# Tuning an antibody Fv against flagellar FliJ

The target is the flagellar FliJ protein from Pseudomonadota.

Target sequence: MFDWLRQLLLSAKARRELLEVLEHQAQAAKEQLNESLLLAHTATHPETKVTRLEFAKSKFAELQTIAAEHPRIRLTNEQEVDAAIKLLEEEFAQAGYYAMAEARRRQSVSAHVNLSQEAEKLLAINRERR

Starting Fv, with heavy (H:) and light (L:) chains each numbered sequentially: VH: QVQLQESGPGLVKPSETLSLTCTVSGFSNQIRVIHWVRQAPGKGLEWLGVIHSLGFAIYNTPFTSRLTISVDTSKNQFSLKLSSVTAADTAVYYCARDYGSNFSHWGQGTLVTVSS VL: EIVLTQSPDFQSVTPKEKVTITCRASQSIDNGFHWYQQKPDQSPKLLIKHGSTLQSGIPSRFSGSGSGTDFTLTINSLEAEDAATYYCQQNSQTSYTFGQGTKLEIK

Folding the sequences together gives this model.
């Protein structure tokens, strides 16, 4: 067998194996995307809704990156997914979920700072009692 | 003007598969999230599962081995299939819209009787 | 799984009186708690969402209160048309559960 033909067949095998790995990776990302879109809609807490939507966007971007280099792996419903994400973003903005999620994050940080200040105040009181 | 309508056979034989369709209308370009809920005669409401229009479904744990929920977006139809039915599966079956994390709109329901 | 237990299972009441139905959850619920009304041979109808928010088109004699594990549906001046079965429902977690129902009859 000619050496160049064997090298060509080995290269073709390696390319096929790479595509199989990327197909499994894309399938996992598609499942995570679809699950996160459902949970972004059905969750009751604004912070959870925003987190789920952002995770879905991250997985969609991952799938778009793979498809840009390997077009055979492209989602058949890419336009529907993009439209669904944009509709959810508009809905969440109109409902104020982004603002509510940000305010809750700031409230958690403020509560942590206040506990630290309370602890220092209590230590000062104990020092004076001595 | 969101509307949901269940359809399917009223009678199913034991051990066979129950098949129902929920036809939806009045949705804009939003993701459609549809729940299936059933009610045995004289009994309470039992949640079966949920699906979105992109095809991902979550099932109530007792039904995971027998229940399939699916969607055909070209027909605006959501489908339910429950395999290996018994008399315990006799119920009115509803589809309901999820909006704001509650069941804002319900179909009329369809009675399915499991009998020889 | 969160179990919802309603009380009472059944109540026969006089028109114009105040009716109180309770729902107790096995675990604390945040804001994913709702009340439904079901009249005979009809689909359930959403009455109150998120514990206390009245759904559009529902009469103001209905109100909801409570938080955590204890929730209450109140009908302040009962009408004959309020004869129905009432269900509480939670979806504050990944599973969805209903209370067993409270059947309300008019004397």
């Amino acid at each position: 067998m000619f050496d160049w033909l064997r090298q060509l067949l080995l290269s073709a095998k390696a390319r096929r194996e790479l595509l199989e790995v990327l197909e499994h990776q894309a399938q996992a990302a598609k499942e995570q995307l679809n699950e996160s879109l459902l949970l972004a809609h059905t969750a009751t807490h604004p912070e959870t809704k925003v987190t789920r939507l952002e995770f879905a966007k991250s997985k969609f971007a991952e799938l778009q990156t793979i498809a840009a280099e390997h077009p055979r792996i492209r989602l058949t419903n890419e336009q529907e997914v993009d439209a669904a994400i944009k509709l959810l973003e508009e809905e969440f903005a109109q409902a104020g979920y982004y603002a509510m999620a940000e305010a809750r994050r700031r409230q958690s940080v403020s509560a942590h700072v206040n506990l630290s200040q309370e602890a220092e105040k209590l230590l000062a009181i104990n020092r004076e009692r001595r | 003007q969101v509307q949901l309508q269940e359809s399917g056979p009223g009678l199913v034989k034991p051990s066979e598969t129950l098949s129902l369709t929920c036809t939806v209308s009045g949705f804009s370009n939003q993701i459609r999230v549809i729940h299936w809920v059933r009610q045995a005669p004289g009994k309470g409401l039992e949640w079966l599962g949920v699906i979105h229009s992109l095809g991902f479904a979550i099932y109530n744990t007792p039904f995971t081995s027998r229940l399939t929920i699916s969607v055909d977006t070209s027909k605006n139809q959501f489908s339910l299939k429950l395999s290996s039915v018994t008399a315990a599966d006799t119920a009115v079956y509803y589809c309901a819209r999820d909006y704001g994390s509650n069941f804002s709109h319900w179909g009329q329901g369809t009675l399915v009787t499991v009998s020889s | 799984e969160i179990v919802l237990t309603q009380s009472p299972d059944f109540q026969s009441v006089t028109p114009k009186e105040k009716v109180t139905i309770t729902c107790r959850a096995s675990q604390s619920i945040d804001n994913g708690f709702h009340w439904y009304q079901q009249k005979p041979d009809q689909s359930p109808k959403l009455l109150i969402k998120h514990g206390s928010t009245l759904q559009s088109g529902i009469p103001s004699r209905f109100s909801g209160s409570g938080s955590g594990t204890d929730f209450t549906l109140t009908i302040n001046s009962l009408e004959a048309e309020d004869a129905a079965t009432y269900y509480c429902q939670q979806n504050s977690q990944t599973s969805y559960t209903f209370g067993q129902g409270t059947k309300l009859e008019i004397k």

All structures and binding outcomes here come from computation, not measurement.

## 1. H:Phe56 to Tyr, H:Gly100 to Gln

H:Phe56, in CDR-H2, lies against target Asn34, Glu35 and Leu38, while H:Gly100, in CDR-H3, has no steady partner. The predicted binding outlook with Tyr and Gln in their places is positive, and this design becomes the incumbent.

H:Tyr56 keeps the same neighbours, and H:Gln100 grazes target Tyr97. A hydroxyl may suit the polar edge of this helical patch, but either substitution could be responsible.

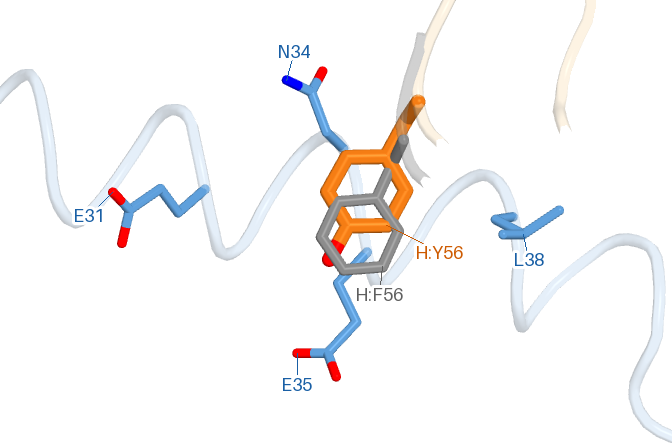
H:Phe56 to Tyr beside target Asn34, Glu35 and Leu38, with the old side chain gray, the new one orange and target residues blue. Throughout, dashed lines are the polar contacts of just the one model drawn; only those that persist from model to model count as bonds in the text.

## 2. H:Ile58 to Trp, L:Gly32 to Thr

H:Ile58, in CDR-H2, rests on target Leu38, and L:Gly32, in CDR-L1, brushes target Thr44. Next to the incumbent, the Trp and Thr variant is predicted to bind far worse.

No reliable complex emerges, so its contacts are unknown. The bulky indole may crowd target Leu38, or the light-chain loop may resist a branched residue.

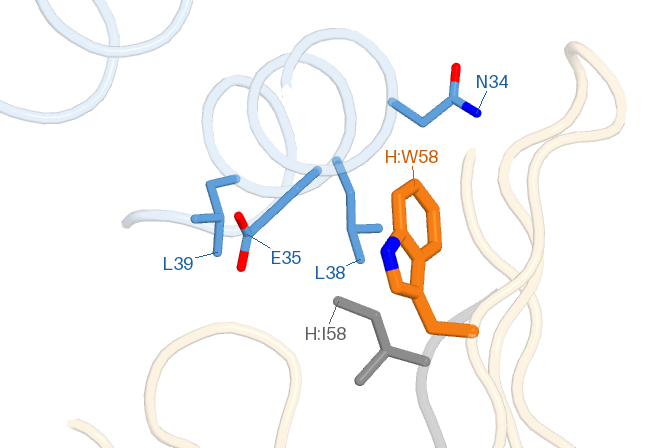
H:Ile58 to Trp near target Glu35, Leu38 and Leu39.

## 3. H:Val33 to His, L:His34 to Met

H:Val33, in CDR-H1, sits against target Leu38 and His41; L:His34 makes no lasting contact. The variant with His and Met is expected to bind much less avidly than the incumbent.

Its placement on the target is uncertain. A polar ring plausibly fits badly where a small hydrophobe sat, although an indirect effect of L:Met34 cannot be excluded.

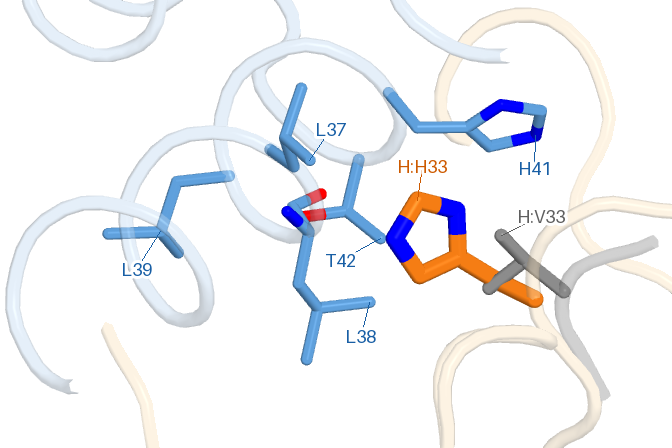
H:Val33 to His, laid onto the earlier pose, near target Leu38, His41 and Thr42.

## 4. H:Ile31 to Leu, H:His52 to Tyr

In the incumbent, H:Ile31 of CDR-H1 touches target His41 and Ala84, and H:His52 of CDR-H2 touches target Leu38. With Leu and Tyr, the computed binding outlook is negative.

H:Leu31 only skims target His41, Ala84, Leu87 and Leu88, while H:Tyr52 meets target Leu37 and Leu38. Looser packing by the leucine or an awkward fit of the larger ring could explain the loss. Reaching more residues need not mean fitting them better.

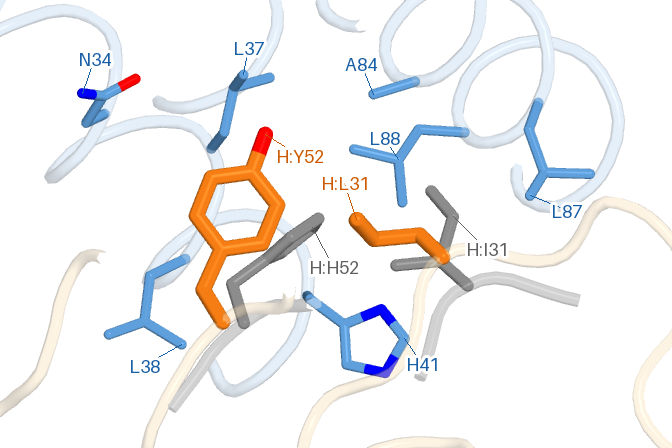
H:His52 to Tyr and H:Ile31 to Leu among target Leu37, Leu38, His41 and Ala84.

## 5. H:Ile31 to Asn, L:Gly32 to Ser

Polar side chains replace H:Ile31, which leans on target His41 and Ala84, and L:Gly32, which just reaches target Thr44. Next to the incumbent, this variant is predicted to bind about equally well, and it is not carried forward.

H:Asn31 hydrogen bonds to the backbone of target Ala84 and contacts Ala84 and Leu88. L:Ser32 hydrogen bonds to target Thr44. Polar groups must shed water to pair up, which may be why the new bonds bring no clear gain.

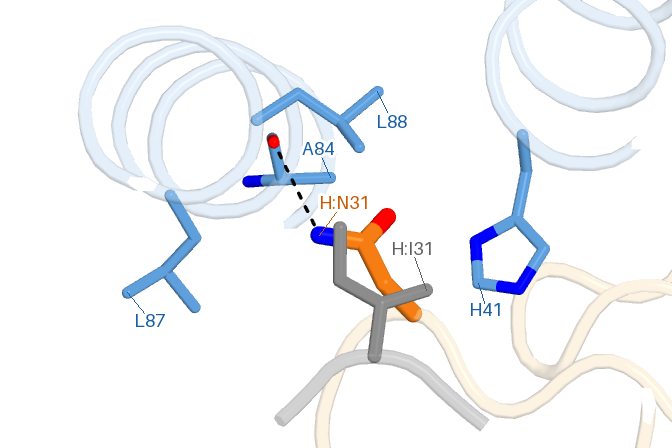
H:Ile31 to Asn near target His41, Ala84, Leu87 and Leu88.

## 6. H:Tyr56 to Phe, L:Tyr96 to Leu

H:Tyr56 covers target Asn34, Glu35 and Leu38, and L:Tyr96, in CDR-L3, lightly touches target Thr42. The Phe and Leu variant is expected to bind far less avidly than the incumbent.

There is no dependable structure to inspect. The starting design docks with H:Phe56, so that hydroxyl is not always required. Its removal may still cost something, as may the loss of a light-chain ring that could support neighbouring loops.

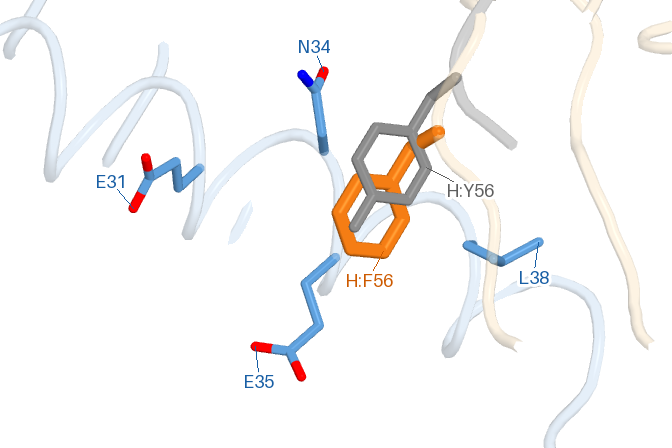
H:Tyr56 to Phe beside target Asn34, Glu35 and Leu38.

## 7. H:His52 to Phe, H:Leu54 to His

These CDR-H2 residues touch separate helical stretches: H:His52 meets target Leu38, and H:Leu54 meets target Glu80. The modelled binding outlook for Phe and His here is strongly negative.

The Fv cannot be placed with confidence. Both designs with a larger ring replacing H:His52 fare worse, hinting that histidine's size or polarity matters, but neither isolates that substitution.

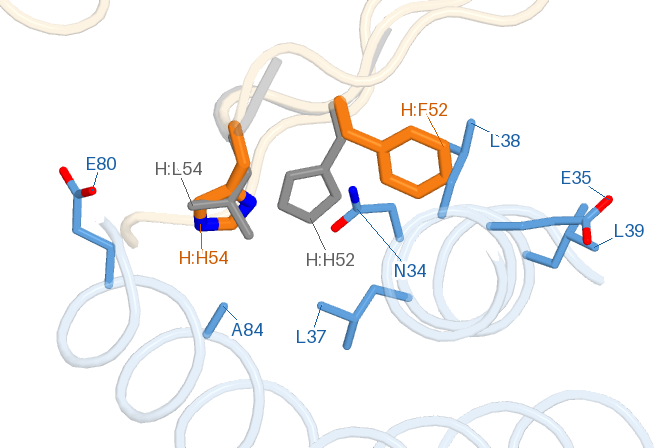
H:Leu54 to His and H:His52 to Phe, laid onto the earlier pose, near target Leu37, Leu38 and Glu80.

## 8. L:Asn31 to His, L:Gln55 to Glu

L:Asn31, in CDR-L1, contacts His45 in a target loop, while L:Gln55, in CDR-L2, has no steady contact. Next to the incumbent, the His and Glu variant is predicted to bind better, and both substitutions are carried forward.

L:His31 lies against both target Thr44 and His45, and L:Glu55 still has no regular partner. Broader coverage of the loop is a plausible cause, though the added charge could act indirectly.

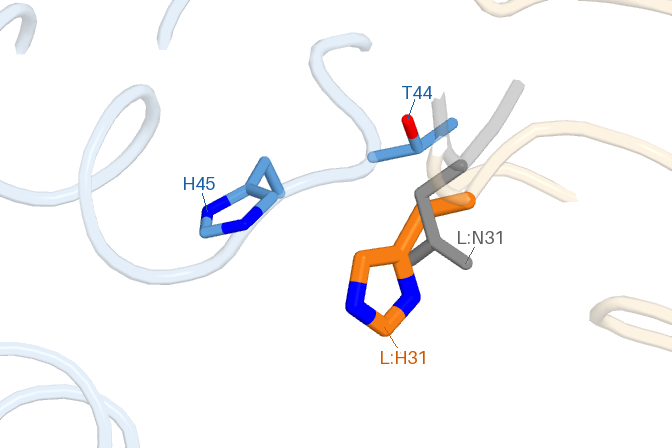
L:Asn31 to His beside target Thr44 and His45.

## 9. H:Val33 to Phe, H:Val50 to Met

Both valines press on target Leu38, H:Val50 from CDR-H2, and H:Val33 also meets target His41. The Phe and Met variant is expected to bind much less avidly than the incumbent.

H:Phe33 keeps target His41 but trades Leu38 for Leu88, and H:Met50 touches target Leu38 and Thr42. H:Gln30 and H:Gln100 gain contacts with target Leu87 and Glu91, respectively. However, H:Ser101 loses its hydrogen bonds to the backbone of target Thr42 and Ala43, along with its contact with Thr44. The extra bulk seems to pry CDR-H3 from its site.

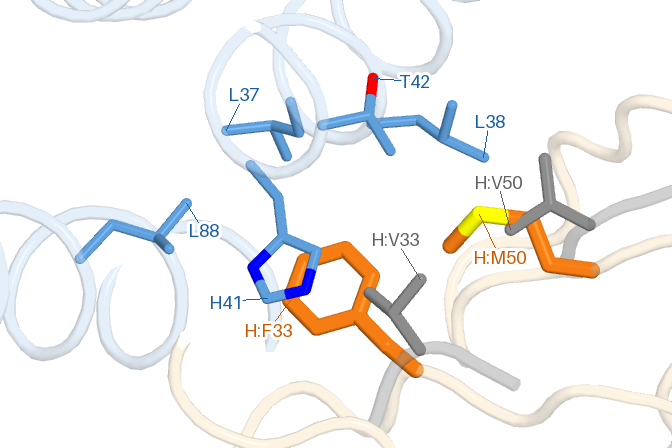
H:Val33 to Phe and H:Val50 to Met among target Leu38, His41, Thr42 and Leu88.

## 10. H:Tyr56 to Val, H:Ser101 to Val

H:Tyr56 rests on target Asn34, Glu35 and Leu38. H:Ser101, in CDR-H3, touches target Thr44 and hydrogen bonds to Lys49 and the backbone of His41, Thr42 and Ala43. With valine at both positions, the predicted binding outlook is very negative.

H:Val56 keeps the same neighbours, but H:Val101 merely grazes the serine's partners. The pose shifts: L:His31 leaves target His45, H:Leu54 reaches target Asn34, and the backbones of H:Ala57 and H:Thr64 bond to target Asn126 and Arg129. Valine has no hydroxyl to offer the backbone at the helix end, which probably contributes to the loss.

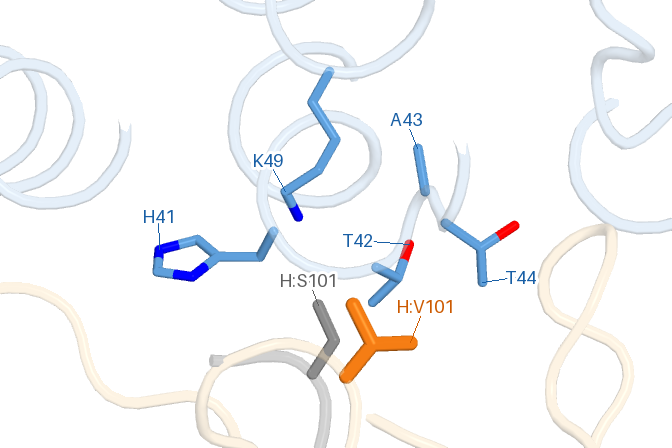
H:Ser101 to Val, with the old binder laid onto the new pose, near target His41, Thr42, Ala43 and Lys49.

## 11. H:Asn29 to Leu, H:Ile31 to Val

In CDR-H1, H:Asn29 skims target Leu87, and H:Ile31 contacts target His41 and Ala84. Next to the incumbent, the Leu and Val variant is expected to bind about equally well, so the incumbent stays.

H:Leu29 remains just as peripheral, and H:Val31 has no steady contact. The isoleucine's packing therefore appears dispensable, unless the leucine compensates for it.

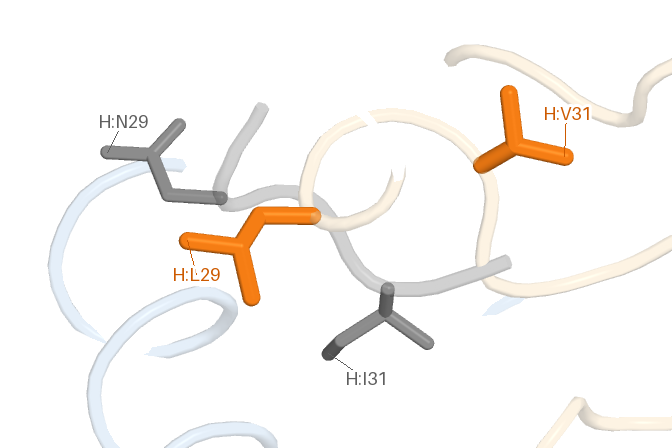
H:Ile31 to Val and H:Asn29 to Leu, with the old binder laid onto the new pose and no target residue close enough to draw.

## 12. L:His31 to Ser, L:Gly32 to Ser

L:His31 lies against target Thr44 and His45, with L:Gly32 just touching Thr44. The double serine variant is predicted to bind less avidly than the incumbent.

L:Ser31 only brushes the histidine's partners. L:Ser32 hydrogen bonds to target Thr44 and L:Thr94 gains target Leu39, but H:Ser101 loses its bond to the backbone of target His41. The new contacts apparently fail to repay the disturbance around the target loop.

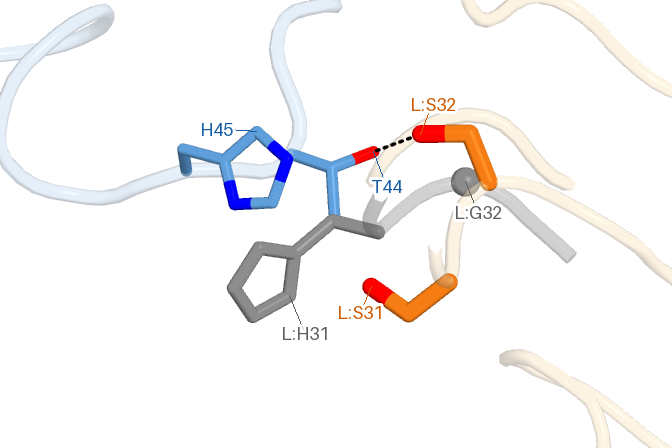
L:His31 to Ser and L:Gly32 to Ser beside target Thr44 and His45.

## 13. H:Asp98 to Glu, L:Ser92 to Tyr

H:Asp98, in CDR-H3, sits against target His41, and L:Ser92, in CDR-L3, grazes target Thr44. For Glu and Tyr, the computed binding outlook is sharply negative.

H:Glu98 contacts target Thr42 instead, while L:Tyr92 still hardly reaches target Thr44. H:Ser101 again loses its bond to the backbone of target His41. One extra methylene may unsettle CDR-H3 despite preserving charge, although the tyrosine could also contribute.

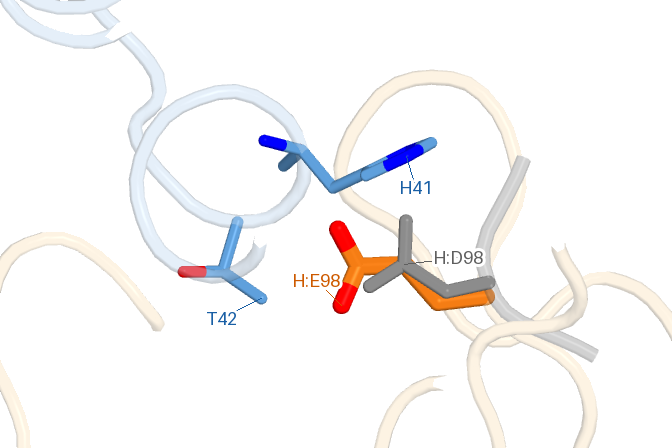
H:Asp98 to Glu near target His41 and Thr42.

## 14. H:Tyr56 to Phe, L:Gly32 to Ser

This design removes the hydroxyl from H:Tyr56, over target Asn34, Glu35 and Leu38, and puts serine in place of L:Gly32, beside target Thr44. Next to the incumbent, it is predicted to bind far worse.

No trustworthy pose is available to explain this. Still, both returns to H:Phe56 fare very badly, whereas other designs with L:Ser32 suffer less or not at all. That suggests the tyrosine hydroxyl matters, without proving it.

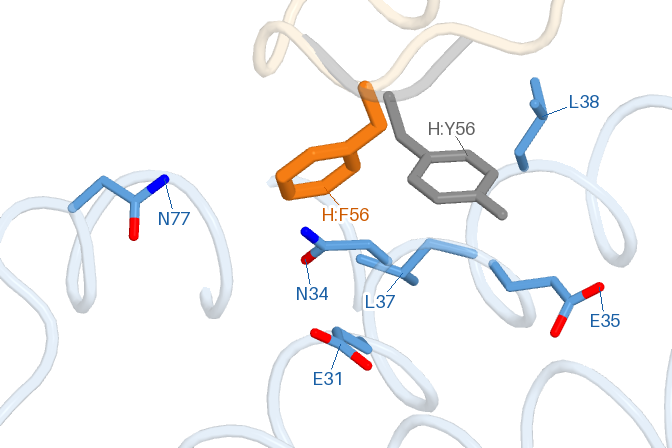
H:Tyr56 to Phe near target Asn34, Glu35, Leu38 and Asn77.

## 15. H:Ile31 to Ala, H:Val50 to Tyr

H:Ile31 touches target His41 and Ala84, and H:Val50 abuts target Leu38. The Ala and Tyr variant is expected to bind far less avidly than the incumbent.

The complex is too uncertain to read for contacts. Since design 11 tolerates losing the packing of H:Ile31, crowding of target Leu38 by H:Tyr50 is the likelier cause.

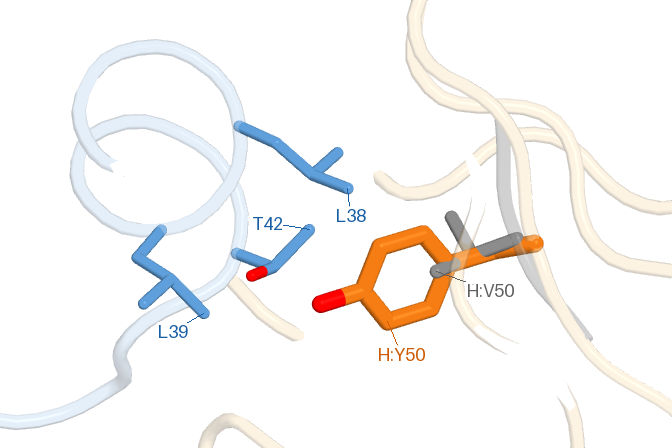
H:Val50 to Tyr, laid onto the earlier pose, near target Leu38, Leu39 and Thr42.

## 16. H:Ile31 to Val, L:His31 to Ser

Smaller residues replace H:Ile31, against target His41 and Ala84, and L:His31, against target Thr44 and His45. With Val and Ser, the predicted binding outlook is positive, and this design becomes the incumbent.

H:Val31 makes no steady contact, but its neighbour H:Arg32 gains target Ala84, and L:Ser31 hydrogen bonds to target Thr44. These substitutions appear with other partners in designs 11 and 12 without a gain, so context seems to matter. Perhaps retaining L:Gly32 lets L:Ser31 make the bond itself.

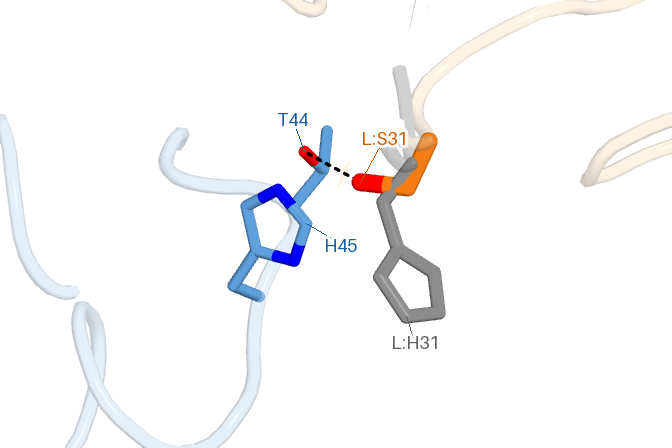
L:His31 to Ser beside target Thr44 and His45.

## The resulting design

Design 16 is the best overall and is predicted to bind far better than the start, with a confidently modelled interface. It carries H:Ile31 to Val, H:Phe56 to Tyr, H:Gly100 to Gln, L:Asn31 to Ser and L:Gln55 to Glu.

Final sequence: VH: QVQLQESGPGLVKPSETLSLTCTVSGFSNQVRVIHWVRQAPGKGLEWLGVIHSLGYAIYNTPFTSRLTISVDTSKNQFSLKLSSVTAADTAVYYCARDYQSNFSHWGQGTLVTVSS VL: EIVLTQSPDFQSVTPKEKVTITCRASQSIDSGFHWYQQKPDQSPKLLIKHGSTLESGIPSRFSGSGSGTDFTLTINSLEAEDAATYYCQQNSQTSYTFGQGTKLEIK

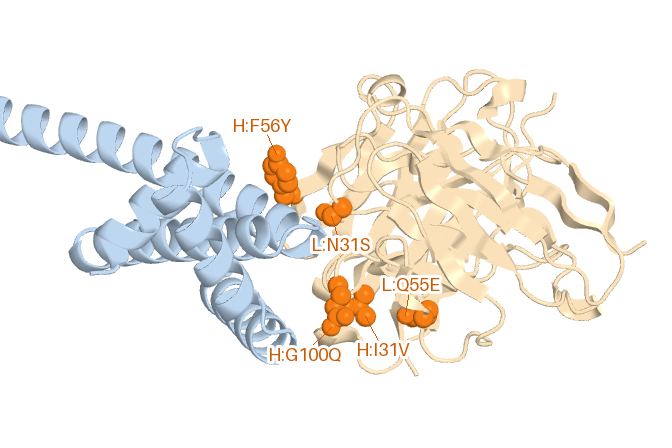
The final complex, with the target pale blue, the binder pale orange and side chains that differ from the start as orange spheres.

## What this target wants from a binder

Because the substitutions come in pairs, preferences at single positions remain inferences. The predictions favor a snug cluster around target Leu38: compact aliphatic side chains at H:Val33, H:Val50 and H:Ile58, the modest ring of H:His52, and the hydroxyl-bearing ring of H:Tyr56, which also covers target Asn34 and Glu35.

Where that helix gives way to a loop, they favor small hydrogen-bonding residues. H:Ser101 engages target Lys49 and the backbone of His41 to Ala43, apparently helped by a short H:Asp98. L:Ser31, with glycine beside it, bonds to target Thr44, and L:Asp30 meets target His45. On the other helical stretch, H:Leu54 covers target Glu80 and Val81, and H:Arg32 covers target Ala84 and Leu87, while H:Val31 need not touch at all.

The predictions argue against adding bulk around target Leu38, removing the hydroxyls of H:Tyr56 or H:Ser101, and gaining peripheral contacts at the expense of that serine's hydrogen bonds.